# Side-chain changes in a minibinder against a Rhodospirillales proteophosphoglycan

The target was a proteophosphoglycan from Rhodospirillales, or possibly one domain of it.

Target sequence: MRTASARNSQIVSHPEGEPIQPPAAPANDANACAKISGTQTTRKPVDCGHLPFLIKRDGTWLYRGSPITRKPMVCLFSTILKRDEDGRYLLESPAERGFIDVEDVPFIAVELDWSGHGKTQTLCFRTNTDQCITAGPEHPIRIAHDLLTCEPTPYLHIRDGQGRFPVEARINRATYYELVALAEPGTVRGRPVLGVWSEGVFFSLGDLPAGCGKP

Starting binder: MSYLRGFRKYGLEFLIDRTEELIDEVEAAGEDHLTAEEVAEIEARLNAVIADARAALRGYAQGRPIPRAELRRIFGAFARLRRYYREALARN

All structures and effects on binding described here were predicted by computation, and none was measured.

## The flanks and polar contacts of helices 1 and 3

The first trial made the changes Y3M+R82Y. Binder Tyr3, in helix 1, had rested against target Pro209 and Ala210. Binder Arg82, in helix 3, had touched target Glu111, hydrogen-bonded to the Leu112 backbone and formed a salt bridge with Glu178. The variant scored far below the starting design, which remained the incumbent. It could not be placed reliably on the target, perhaps because tyrosine cannot reproduce arginine's charge pairing.

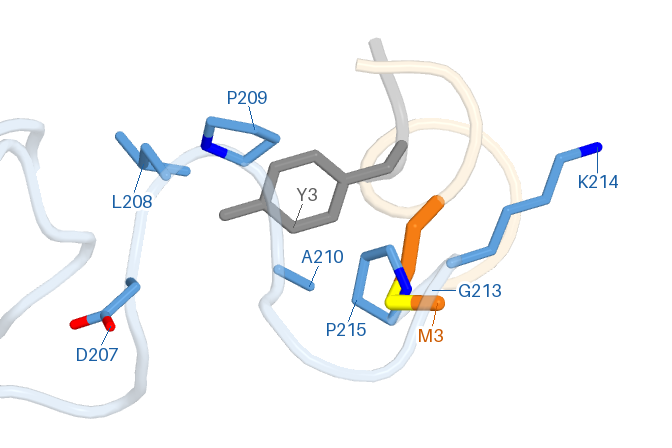
Y3M overlaid on the earlier pose near target Pro209 and Ala210, with the old side chain gray, the new one orange and target residues blue. Throughout, dashed lines are the polar contacts of just the one model drawn; the description keeps to bonds found in a majority of the models.

In L4F+R72M, the binder gave up Leu4, which had contacted target Leu194, and Arg72, which had lain against target Leu182 while hydrogen-bonding to Gln121 and the Gly116 backbone. This design was predicted to bind more weakly. Its placement was uncertain, but methionine's inability to donate those bonds may have contributed.

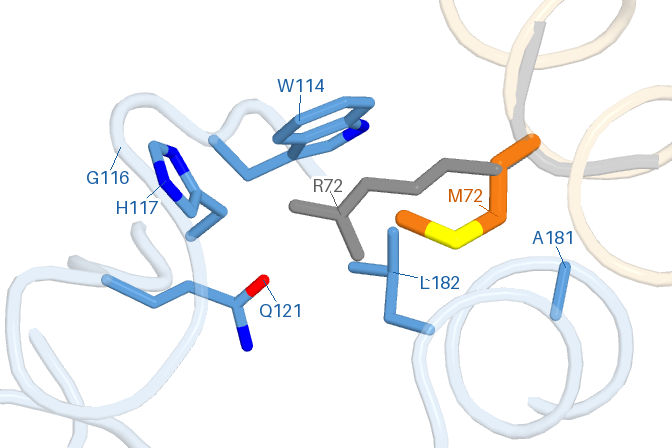
R72M overlaid on the earlier pose beside target Gly116, Gln121 and Leu182.

F75K+R86T altered binder Phe75, previously against target Glu178 and Ala181, and binder Arg86, which had paired with target Glu111 close to the like-charged Arg126. The result fell far below the incumbent. No dependable complex emerged, and either burying a lysine or losing the salt bridge could have been responsible.

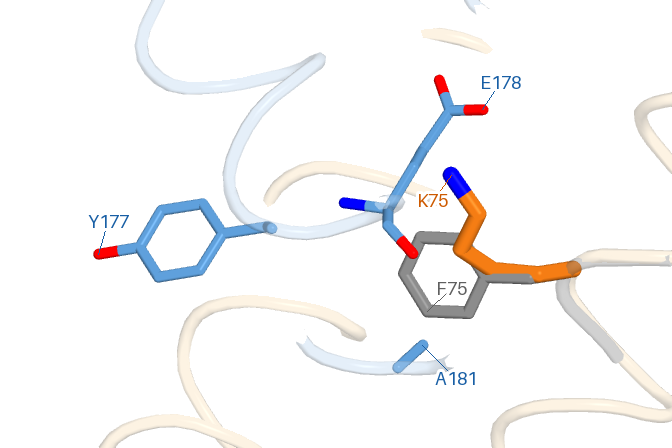
F75K overlaid on the earlier pose near target Tyr177, Glu178 and Ala181.

Y10M+R72K replaced binder Tyr10, which had leaned on target Tyr177, and revisited binder Arg72 beside target Gly116, Gln121 and Leu182. It scored about level with the incumbent and was not adopted. The methionine still met Tyr177, while the lysine kept Leu182 but lost the hydrogen bonds, suggesting that these were dispensable when a long, positive side chain remained.

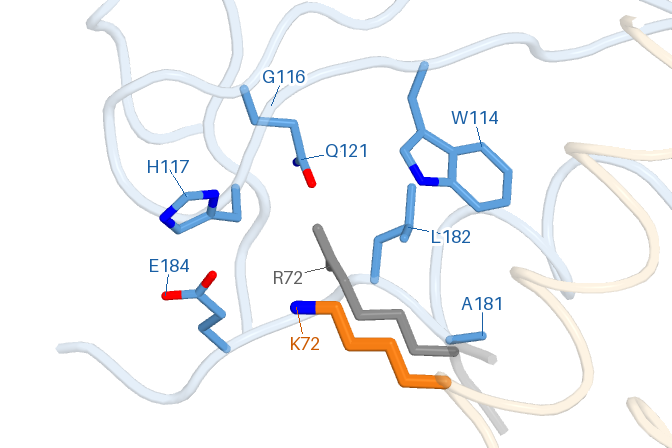
R72K among target Gly116, Gln121 and Leu182.

R18Y+R72L changed the same arginine along with binder Arg18, a neighbor of target Ala174. The pair was predicted to bind far more weakly, and its position on the target was unresolved. Both uncharged replacements at binder position 72 had now fared worse than lysine, hinting at a need for charge, although neither was tested alone.

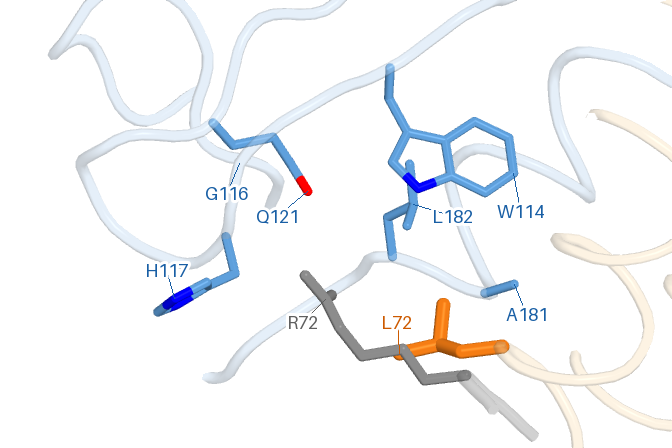
R72L near target Trp114, Gln121 and Leu182.

R68H+R82Y removed binder Arg68, which had formed a salt bridge with target Glu184 and a hydrogen bond to the Ala183 backbone, and binder Arg82, the partner of target Glu178. It scored below the incumbent. Without a trustworthy structure, the loss of salt bridges was only a possible explanation.

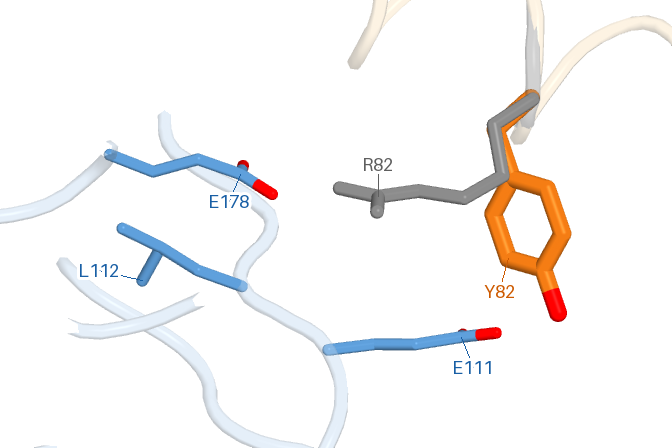
R82Y overlaid on the earlier pose beside target Glu111, Leu112 and Glu178.

## The target helix around Tyr177 and Ala181

G11L+R68H combined the same histidine, replacing the arginine beside target Ala183 and Glu184, with a change at binder Gly11, which had only grazed target Tyr177. This variant scored far above the incumbent and replaced it. Binder Leu11 lay against target Tyr177 and Ala181, binder His68 hydrogen-bonded to the target backbone at Ala181 and Ala183, and binder Tyr3 gained contact with target Asp207. Leucine plausibly filled a hydrophobic gap and stabilized helix 1, though its contribution was not separated from histidine's.

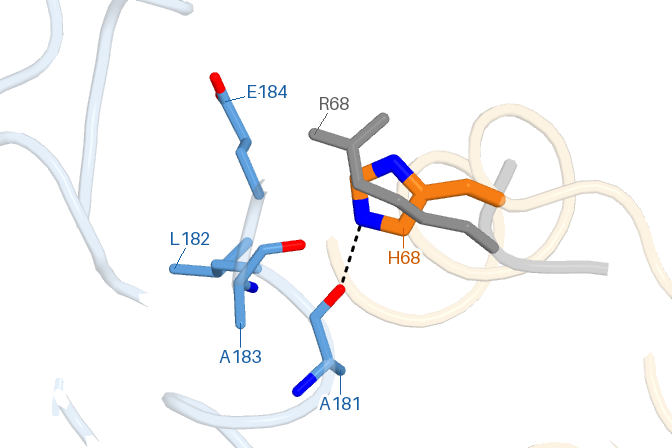
R68H beside target Ala181, Ala183 and Glu184.

L11V+F14I put β-branched residues at binder Leu11, which had covered target Tyr177 and Ala181, and binder Phe14, which had met target Ala174 and Tyr177. Predicted binding was far weaker. The valine kept its predecessor's partners and added target Val180, but the isoleucine lost Ala174, and binder Tyr3 and Leu4 lost target Asp207 and Leu194, respectively. Poorer fit or the lower helix propensity of these residues may have been the cause.

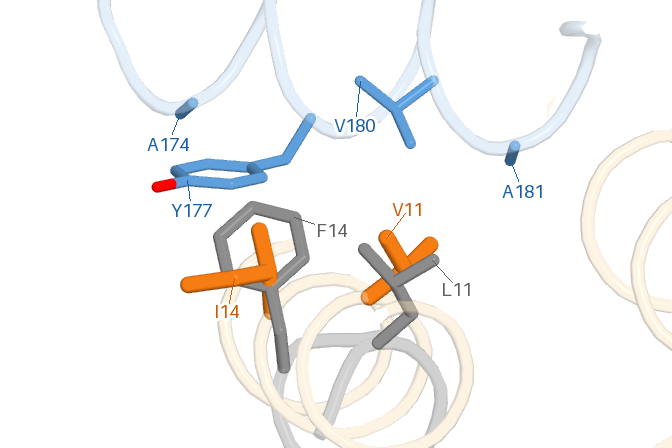
L11V+F14I against target Ala174, Tyr177, Val180 and Ala181.

G76M+F78H changed binder Gly76 and Phe78, which had scarcely reached target Trp114 and Glu178, respectively. The design scored far below the incumbent and lacked a reliable binding geometry. Such marginal contacts did not explain the loss, though crowding by methionine or a disturbed binder core was conceivable.

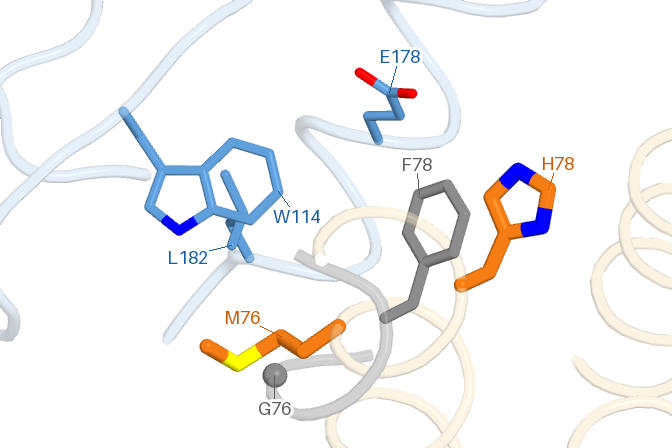
G76M+F78H near target Trp114, Glu178 and Leu182.

## The aromatic contacts and the target's C-terminal loop

Y3H+R82Y replaced binder Tyr3, then lying along target Asp207 to Ala210, and binder Arg82, still engaged with target Glu111, Leu112 and Glu178. It scored about the same as the incumbent, which was retained. The binder sat differently, with a backbone-to-backbone hydrogen bond from its His3 to target Lys214 and its Tyr82 against target Arg173 and Ala174. The tie therefore seemed to reflect an alternative arrangement, with tyrosine playing a different role from arginine.

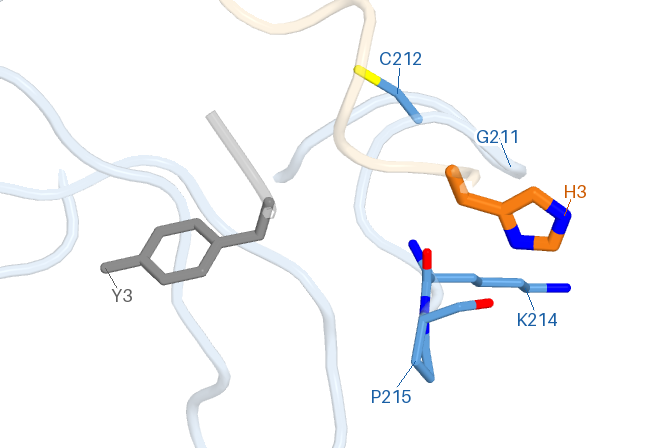
Y3H near target Cys212 and Lys214, with the old binder overlaid on the new pose.

Y10F+F14Y exchanged the binder's aromatic residues at position 10, which had touched and hydrogen-bonded to target Tyr177, and position 14, beside target Ala174 and Tyr177. The variant was predicted to bind more tightly and became the incumbent. Both rings kept their partners, while the hydrogen bond disappeared and binder Tyr3 lost target Asp207 and Leu208. These contacts offered no clear reason for the gain.

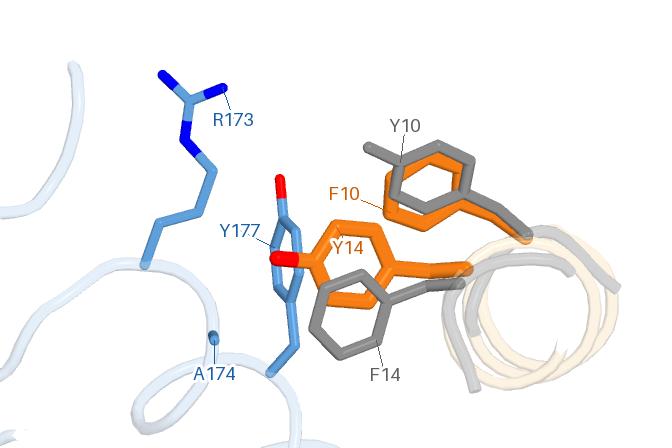
Y10F+F14Y beside target Arg173, Ala174 and Tyr177.

F75W+A79I enlarged binder Phe75, then among target Trp114, Glu178 and Ala181, and binder Ala79, also against Trp114. It scored below the incumbent. The isoleucine reached target Trp114, Glu178 and Leu182, but the new tryptophan lacked the Trp114 contact. Binder Arg72 gained a salt bridge with target Glu184 yet lost its bond to Gly116, and binder His68 lost its bond to target Ala181. The added bulk probably disturbed the seating of helix 3.

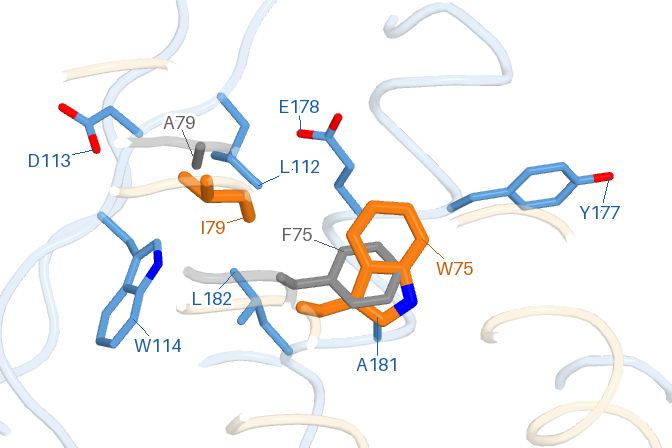
F75W+A79I among target Trp114, Glu178, Ala181 and Leu182.

## The surface around target Val180 and the binder's N-terminus

L11D+H68W changed binder Leu11, now against target Tyr177, Val180 and Ala181, and binder His68, bonded to the target backbone at Ala181 and Ala183. Far weaker binding was predicted, and the complex could not be modelled with confidence. A carboxylate would likely be costly to bury on this nonpolar patch, and tryptophan may have been too large for histidine's site.

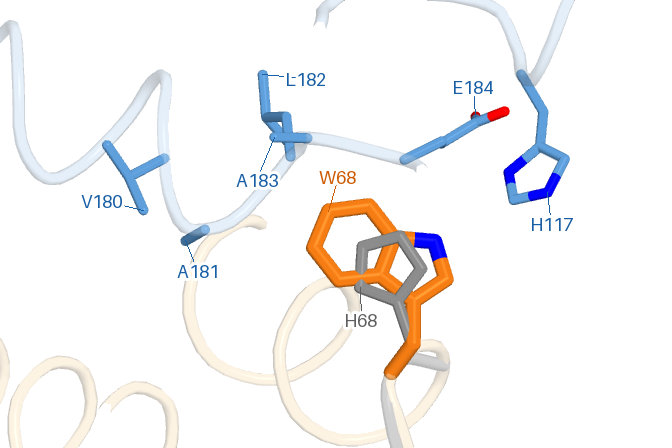
H68W overlaid on the earlier pose near target Ala181, Ala183 and Glu184.

F7V+L11Y shrank binder Phe7, which had contacted target Val180 and Leu208, and enlarged the leucine covering target Tyr177, Val180 and Ala181. This combination scored far below the incumbent. The binder shifted, its valine hardly reaching Val180 and its tyrosine meeting target Tyr177, Glu178 and Ala181. Helix 3 lost contacts with target Trp114, Ala181 and Ala183, consistent with an oversized residue at position 11 displacing it.

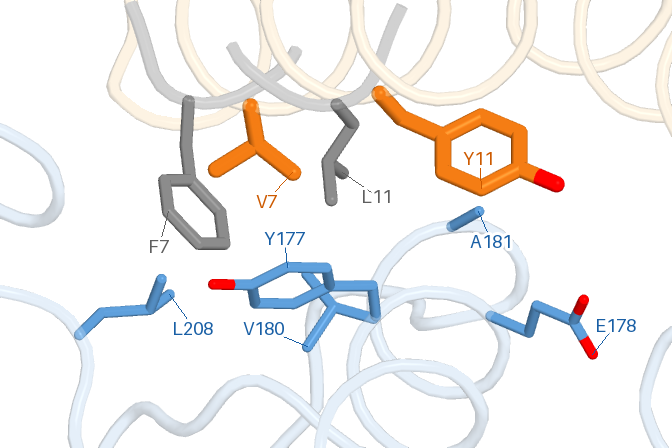
F7V+L11Y near target Tyr177, Val180, Ala181 and Leu208.

M1S+F7L replaced binder Met1, which had touched target Pro192, and again the phenylalanine beside target Val180 and Leu208. It scored above the incumbent, and both changes were kept. Binder Ser1 met target Cys212, binder Leu7 retained target Val180, binder Tyr3 gained target Leu208 and Pro209, and binder Arg86 came against target Arg126. The smaller side chains may have let helix 1 settle closer to the target's C-terminal loop.

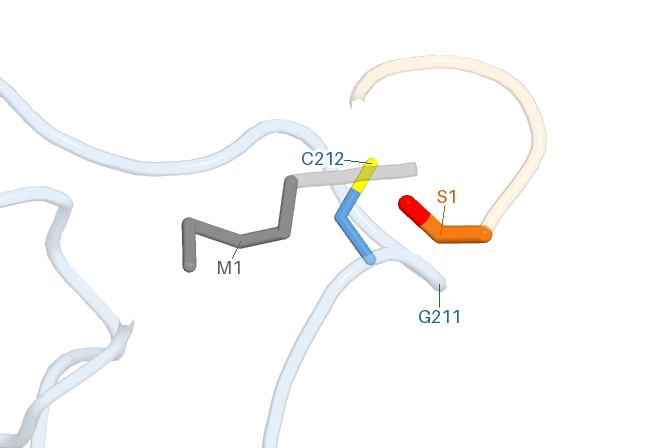
M1S near target Gly211 and Cys212, with the old binder overlaid on the new pose.

## The interface as a whole

The best design carried M1S+F7L+Y10F+G11L+F14Y+R68H. It scored far above the starting binder, and its interface was modelled with confidence.

Final binder: SSYLRGLRKFLLEYLIDRTEELIDEVEAAGEDHLTAEEVAEIEARLNAVIADARAALRGYAQGRPIPHAELRRIFGAFARLRRYYREALARN

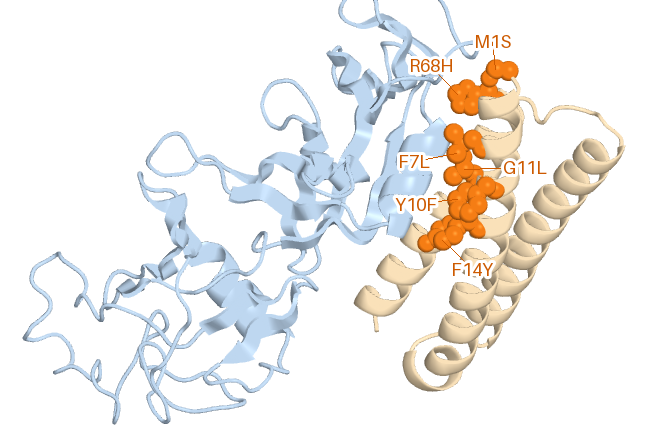
The final complex, with the target pale blue, the binder pale orange and side chains that differ from the start as orange spheres.

Because changes came in pairs, preferences at single positions remained inferences. The predictions favored a largely hydrophobic binder face over target Ala174, Tyr177, Val180 and Ala181, built from leucines at 7, 11 and 71, phenylalanines at 10 and 75, and tyrosine at 14. Alongside it, the small binder Ala79 met target Trp114, while binder Ser1 and Tyr3 met the target's C-terminal loop.

Around that face, the favored binder had histidine at 68 to bond with the target backbone, a long positive side chain at 72, and arginines at 82, 83 and 86 opposite target Glu178, Asp113 and Glu111. The predictions disfavored variants with charged, β-branched or aromatic residues at binder position 11, β-branching at 7 or 14, nonpolar residues at 72, lysine at 75, or added bulk at 68, 75, 76 and 79.